# Substitutions in a nanobody against a STAS-domain protein

A single glutamate stands out among the hydrophobic side chains and lysines of this largely helical site. It belongs to the target, a putative NTP-binding protein from Gammaproteobacteria that contains a STAS domain.

Target sequence: MSGLNIIDKGAGHYLVEGDLTFATIDKQTVKSLSFLTAYKEITLDLGQVRNTDSAGLALMIEWIKYCRAKRTLLRFSNVPKQLLSMARLSGFDQDAHFAVHLG

Starting nanobody (VHH): QVQLVESGGGLVRPGGSLRLSCAASGSISSIRITGWYRQAPGKQRELVARIFSSGITNYADSVKGRFTISRDNAKNAVYLQMNSLKPEDTAVYYCNAIAWDDDPSEYWGQGTQVTVSS

Computed backbone of the complex, before any changes:
Amino acid sequence: MSGLNIIDKGAGHYLVEGDLTFATIDKQTVKSLSFLTAYKEITLDLGQVRNTDSAGLALMIEWIKYCRAKRTLLRFSNVPKQLLSMARLSGFDQDAHFAVHLG
Amino acid sequence: QVQLVESGGGLVRPGGSLRLSCAASGSISSIRITGWYRQAPGKQRELVARIFSSGITNYADSVKGRFTISRDNAKNAVYLQMNSLKPEDTAVYYCNAIAWDDDPSEYWGQGTQVTVSS
């Protein structure tokens, strides 16, 4: 049973829930990209992410790169402080996708 | 398309070290994630370590602190430095790459045997 779900809430809004971690981010997760081109503007709501780690950050960065290449406008909402802390430590605190949440 | 060639496997005593190499060729600019998996006899293939295009690395708990994955972009190669090897690290090690061109594609090397034994 997967501990990570990405749920289509309609109109380009997706809810990410569960664990966004090494254990839940398997090959199928990293290959599942079709939701990022379903709309021209995508918002990923992270408000129901329970646990995350550096694998979660790495996947978010790959999603950013993919969306940039496909010209999809990607936004994150309700980003957990744990992820924002990791983004700062990894040198991504100036990237707009994270910077808007850091102030 | 991407081709992956592993090297560096062999026989080593417990506590020893090996460095595995994975050289990538072909349409390598689309590679986003490179990693090492291993499969011991009678067991499922498991993820050991991976490195994302961002440089972020992940490790299985069983190898943290002992193994280090790294990348040399000039040589289009990914390495797994394996230190403090244990008999339970004995397995065939496979290089894996996930590329994002139009669709995600997955590539595997042929594998290299690592044997840790007295």

All structures and outcomes were computed, with each effect obtained by comparing how predicted interfaces scored. Numbering runs sequentially along each chain, without an antibody scheme. Every substitution was made in the nanobody, on the best design so far, called the incumbent.

## 1. I98Q

The CDR3 mutant I98Q scored far below the starting design. I98 had rested against target V30 and K31, and with glutamine the complex could not be modelled reliably. A polar amide was probably a poor cover for the valine and the lysine's hydrocarbon stem.

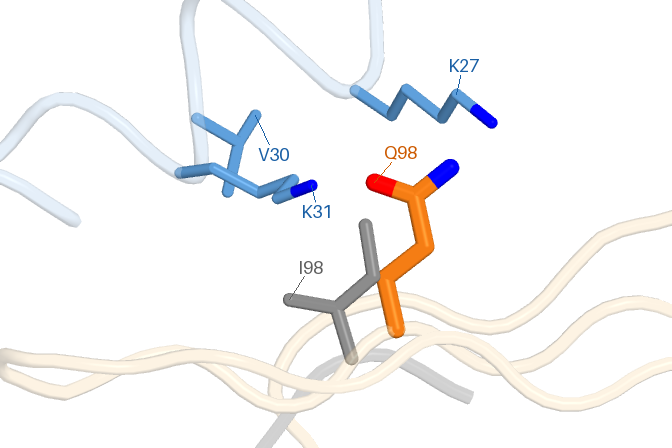
I98Q near target K27, V30 and K31, with the old side chain gray, the new one orange and target residues blue. Dashes in these pictures mark polar contacts in a single prediction; the discussion ignores those that don't recur across predictions.

## 2. N58Y

With N58Y in CDR2, predicted affinity decreased sharply. The asparagine had fitted against target F22 and A55 while hydrogen bonding to target S54. The mutant had no dependable placement, perhaps because tyrosine was too bulky to reproduce that arrangement.

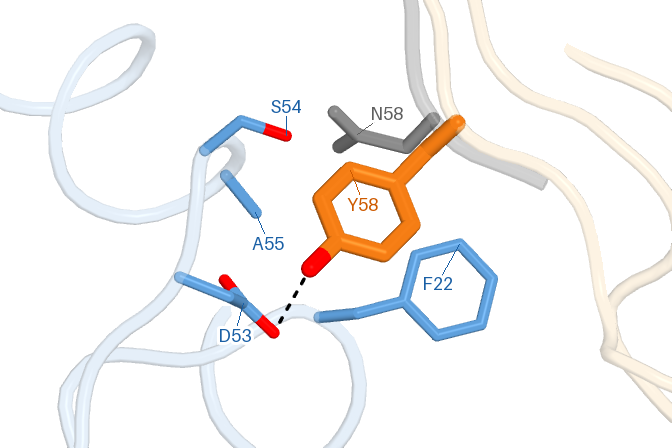
N58Y with target F22, D53, S54 and A55.

## 3. W100L

W100L, in CDR3, was inferior by the score. Tryptophan had spanned target L33, E62 and Y66, whereas leucine missed Y66. Nanobody D102 picked up a hydrogen bond to Y66 and a salt bridge to target K70, but F52, A60 and I98 each lost some packing. The smaller side chain seemingly covered this surface less well.

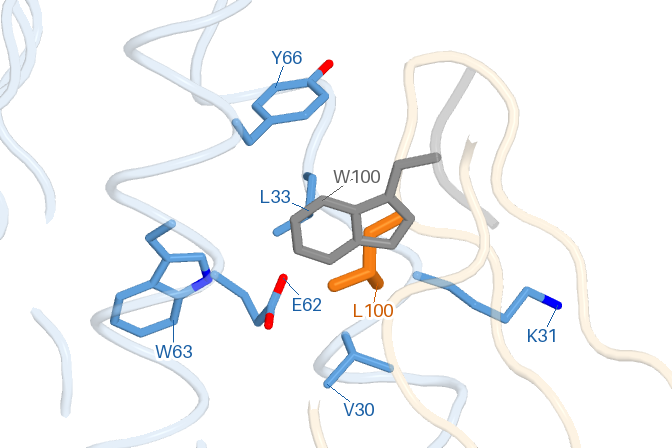
W100L with target V30, L33, E62 and Y66 among the residues drawn.

## 4. R32E

R32E in CDR1 scored well below the incumbent. The arginine had only grazed target E62 and K65, yet the mutant gave no trustworthy complex. Placing a negative charge near E62 may have been the problem.

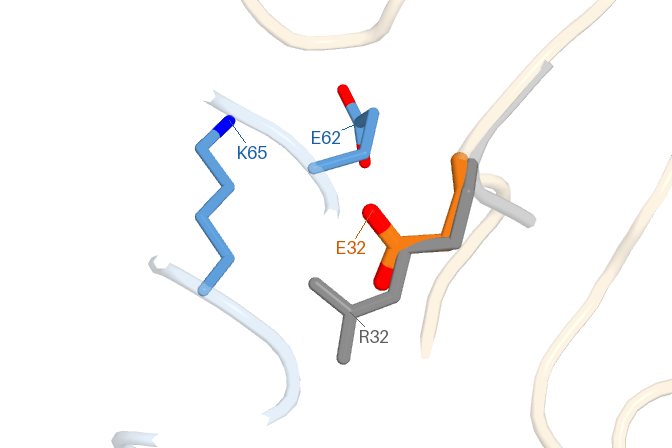
R32E laid onto the earlier design's pose, beside target E62 and K65.

## 5. Y59V

Predicted affinity increased with the CDR2 substitution Y59V, which became the incumbent. Tyrosine and valine both merely brushed target F22, so the contacts did not explain the gain.

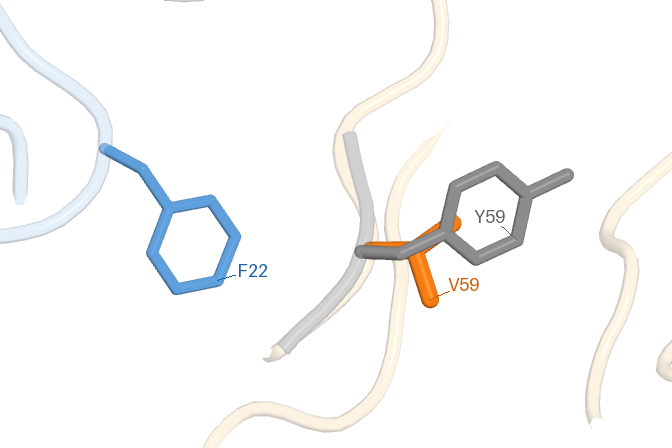
Y59V beside target F22.

## 6. V59G

V59G, at the same position, scored above the valine design and was carried forward. Contact with target F22 stayed marginal, but nanobody S54 gained a backbone hydrogen bond to target E62. Less bulk or more flexibility may have let CDR2 settle better.

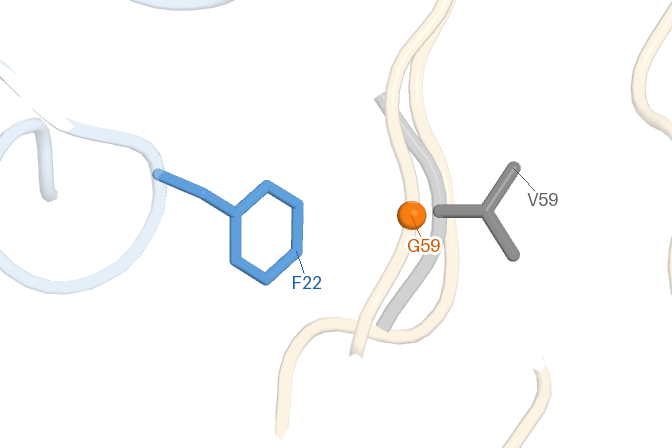
V59G beside target F22.

## 7. S54K

The CDR2 mutant S54K was far inferior by the score. Nanobody S54 had made the new backbone bond to target E62, and with lysine the docking became uncertain. Although lysine could in principle pair with E62, it may have crowded the helix or been repelled by target K65.

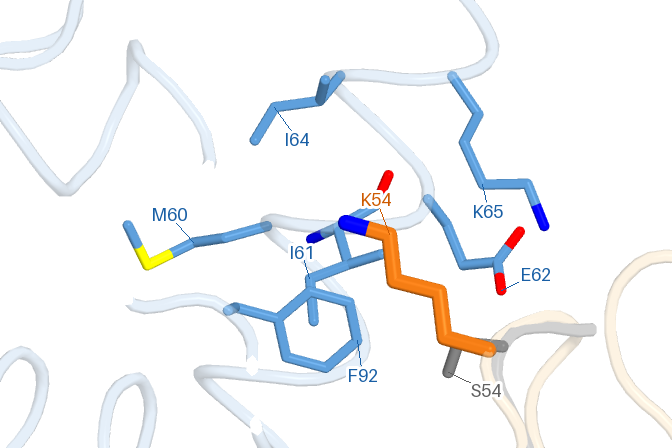
S54K laid onto the earlier design's pose, near target I61, E62, K65 and F92.

## 8. F52R

F52R in CDR2 brought a large decrease in predicted affinity. The phenyl ring had lain against target A58 and E62, and arginine yielded no credible complex. Burying a charge beside the alanine probably cost more than pairing with the glutamate could repay.

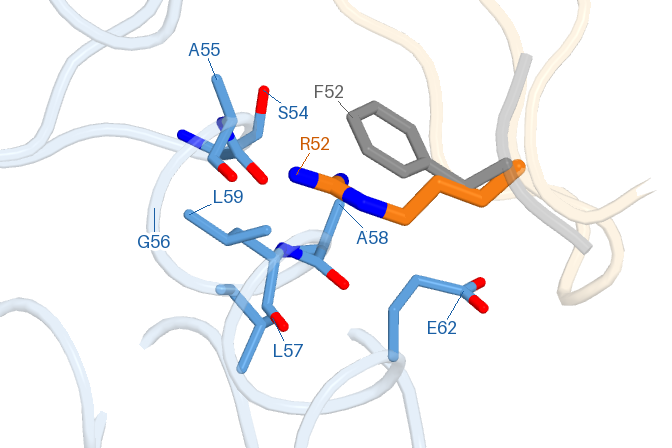
F52R laid onto the earlier design's pose, near target A55, A58, L59 and E62.

## 9. W100F

W100F in CDR3 scored far below the incumbent. In that design, tryptophan touched target V30, L33, E62, W63 and Y66 and hydrogen bonded to the V30 backbone. Phenylalanine kept only the V30 and L33 packing, while nanobody S53 and S54 lost their backbone bonds to E62. Like leucine, it lacked the indole's reach and NH donor, so aromaticity alone appeared insufficient.

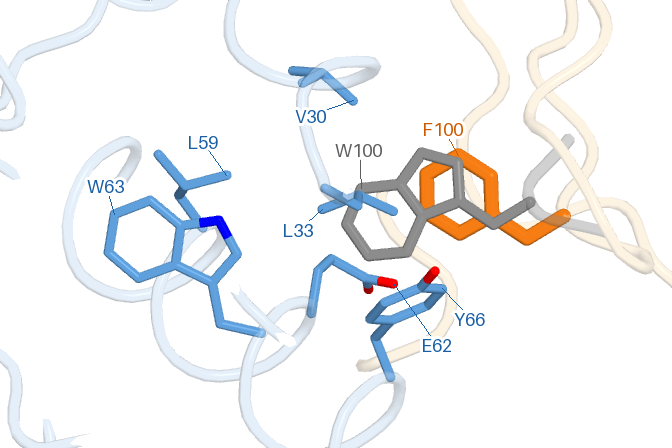
W100F with target V30, L33, L59, E62, W63 and Y66.

## 10. E106K

Predicted affinity decreased greatly with the CDR3 charge reversal E106K. The glutamate had formed salt bridges with target K27 and K31, whereas lysine paired with target D26 and touched V30. Nanobody Y37 and R50 also switched to D26, from K27 and the I25 backbone respectively. Repulsion from the target's lysines probably forced this less favorable arrangement.

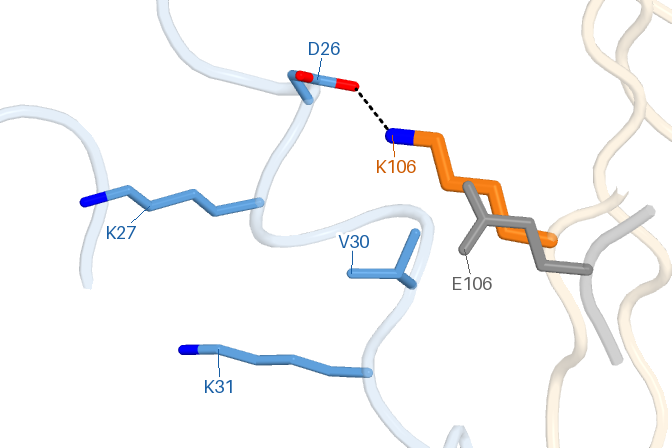
E106K with target D26, K27, V30 and K31.

## 11. F52L

By the score, F52L in CDR2 was much inferior. The ring that had covered target A58 and E62 was gone, and no reliable binding mode emerged. Leucine kept the hydrophobicity, which suggested that size or flatness mattered too.

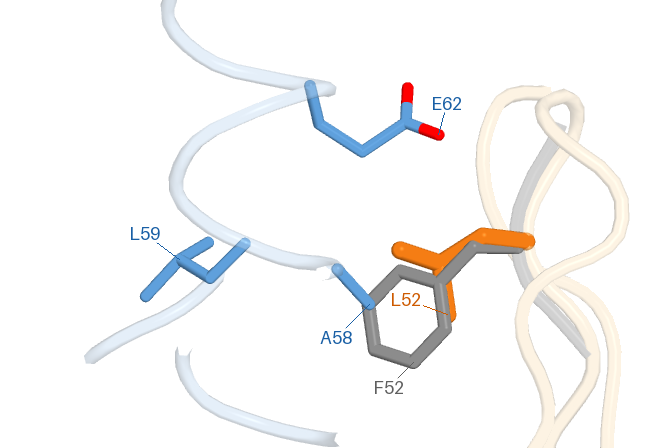
F52L laid onto the earlier design's pose, near target A58, L59 and E62.

## 12. R50F

The CDR2 substitution R50F scored a long way below the incumbent. Arginine had hydrogen bonded to the backbone of I25 in a target loop, and the mutant could not be placed with confidence. A rigid ring with no donor was probably ill suited to that polar backbone.

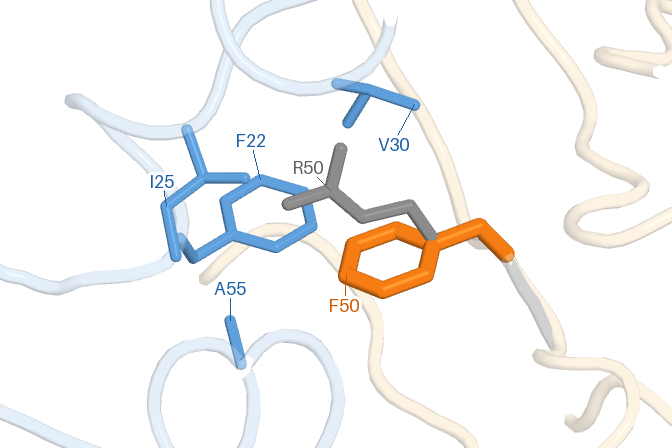
R50F laid onto the earlier design's pose, near target F22, I25, V30 and A55.

## 13. I56W

I56W in CDR2 decreased predicted affinity steeply. Isoleucine had nestled against target L57 and A58, but tryptophan left the complex poorly defined. The indole may have been too large for the spot.

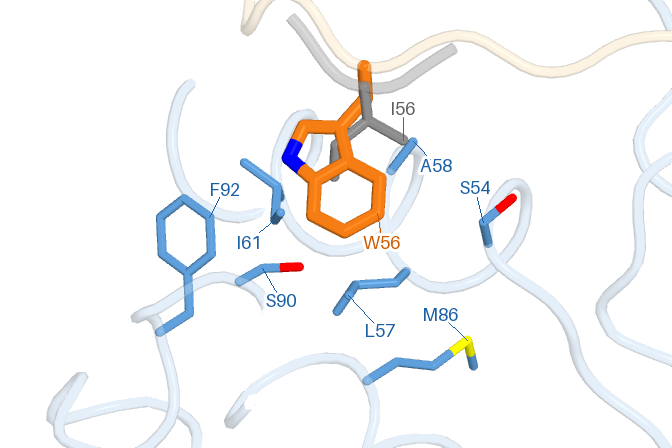
I56W with target L57, A58, I61 and F92 among the residues drawn.

## 14. F52S

F52S in CDR2 was heavily inferior by the score. Serine offered little to replace the ring's contact with target A58 and E62, and the predicted docking was unreliable. As with leucine, too little of the helix was presumably covered.

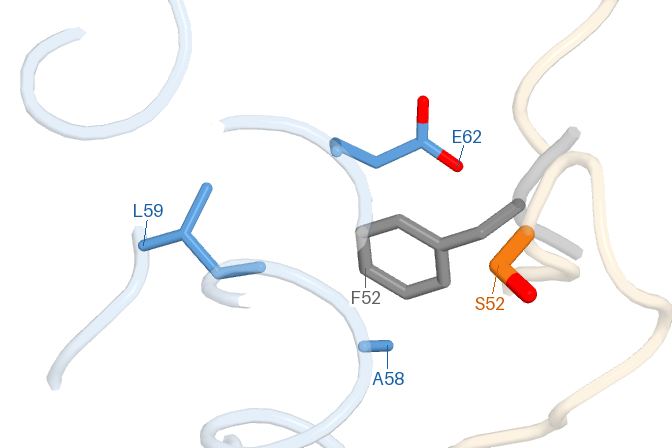
F52S laid onto the earlier design's pose, near target A58, L59 and E62.

## 15. I56R

The CDR2 mutant I56R scored far below the incumbent. No convincing complex formed once arginine replaced the isoleucine against target L57 and A58. Together with the tryptophan result, this pointed to a preference for a compact nonpolar side chain.

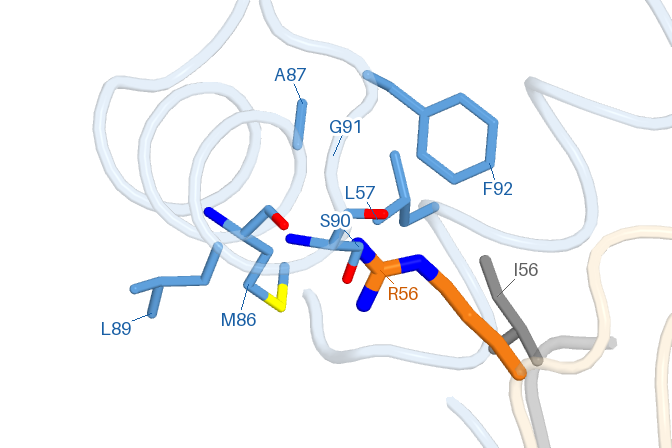
I56R laid onto the earlier design's pose, near target L57, M86, L89 and F92.

## 16. F52W

With F52W in CDR2, predicted affinity increased greatly, and the mutant became the incumbent. Tryptophan retained target A58 and E62 and extended to V30, A55 and L59. Nanobody I33 gained contact with target E62, N58 a hydrogen bond to target S54, and E106 packing against target K31.

In exchange, nanobody S54 lost its backbone bond to E62, and W100 let go of V30. The larger ring apparently filled hydrophobic space that phenylalanine had left open, consistent with the losses for leucine, serine and charged arginine.

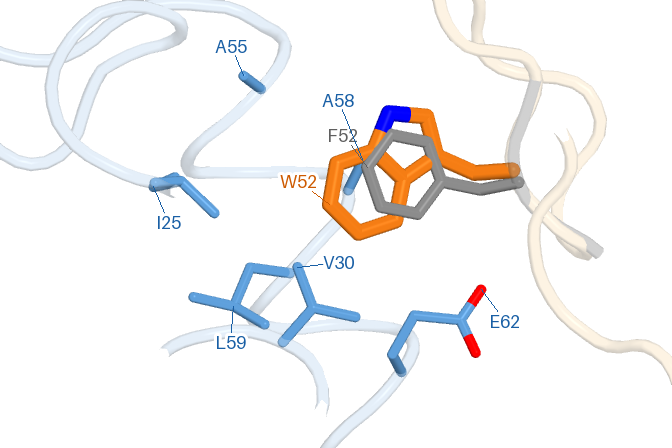
F52W with target I25, V30, A55, A58, L59 and E62.

## 17. I28T

I28T in CDR1 scored about level with the incumbent and was not kept. Neither side chain touched the target consistently, and the loss of nanobody I33's contact with target E62 had no evident cost.

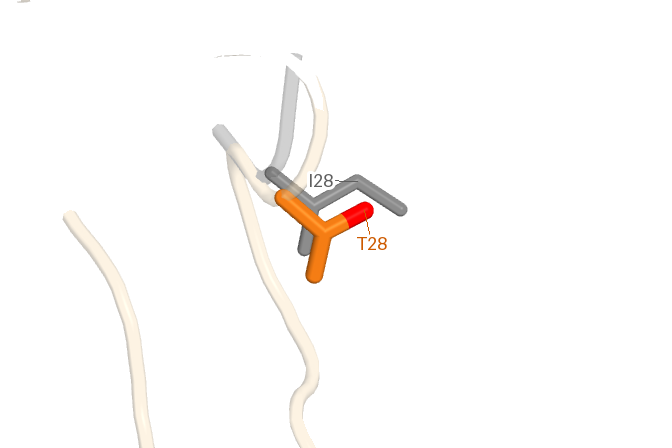
I28T, with no target residue close enough to be drawn.

## 18. P104K

Predicted affinity was essentially unchanged by P104K in CDR3, so the incumbent stayed. Proline had leaned on target K31 and L33, while lysine found no stable partner, and nanobody R50 lost its bond to the target I25 backbone. Nanobody R32 may have compensated by touching target L33, hydrogen bonding to the V30 backbone and forming a salt bridge with E62.

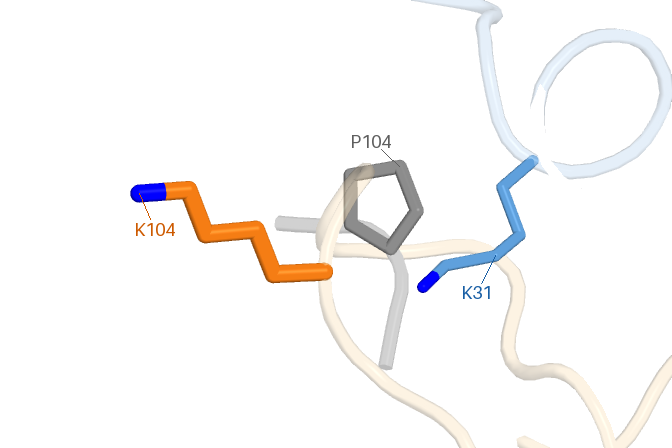
P104K near target K31, with the old binder laid onto the new pose.

## 19. N96H

N96H in CDR3 was comparable by the score and was not adopted. Histidine reached target K27, where asparagine had made no lasting contact, but the extra touch brought no clear benefit.

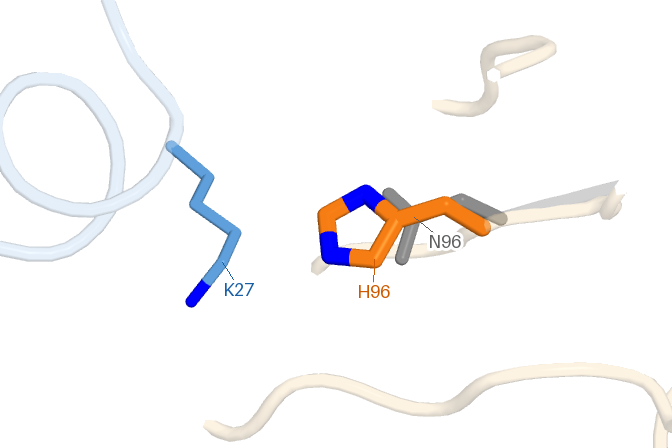
N96H beside target K27.

## What this target wants from a binder

The best design was the mutant from step 16, carrying F52W/Y59G relative to the start. It scored far above the starting nanobody, and its interface was predicted with confidence.

Final sequence: QVQLVESGGGLVRPGGSLRLSCAASGSISSIRITGWYRQAPGKQRELVARIWSSGITNGADSVKGRFTISRDNAKNAVYLQMNSLKPEDTAVYYCNAIAWDDDPSEYWGQGTQVTVSS

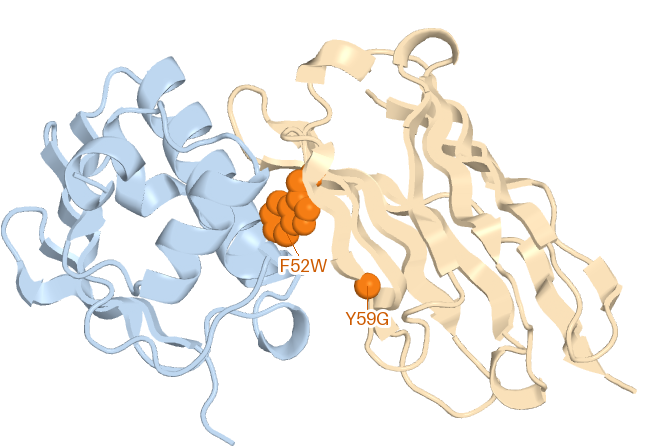
The final complex, with the target pale blue, the nanobody pale orange and side chains that differ from the start as orange spheres.

The predictions favored tryptophan at two nanobody positions: W52 against target V30, A55, A58, L59 and E62, and W100 against target L33, K65 and Y66. Around them, they preferred compact hydrophobes, with I56 on target L57 and A58 and I98 on target V30 and K31. Framework L47 and A60, which were not varied, covered target F22.

Among the nanobody's polar residues, the models favored an acidic E106 facing target K27 and K31, a small N58 bonding to target S54, and R50 beside the target I25 backbone. The untested S53 hydrogen bonded to target E62 and K65. Glycine did best at nanobody position 59, apparently indirectly, while positions 28, 96 and 104 tolerated the substitutions tried.

The predictions argued against shrinking the aromatics at nanobody positions 52 and 100, adding bulk at 54, 56 or 58, putting polar or charged groups at 52, 56 or 98, removing the arginine at 50, and reversing the charge at 32 or 106.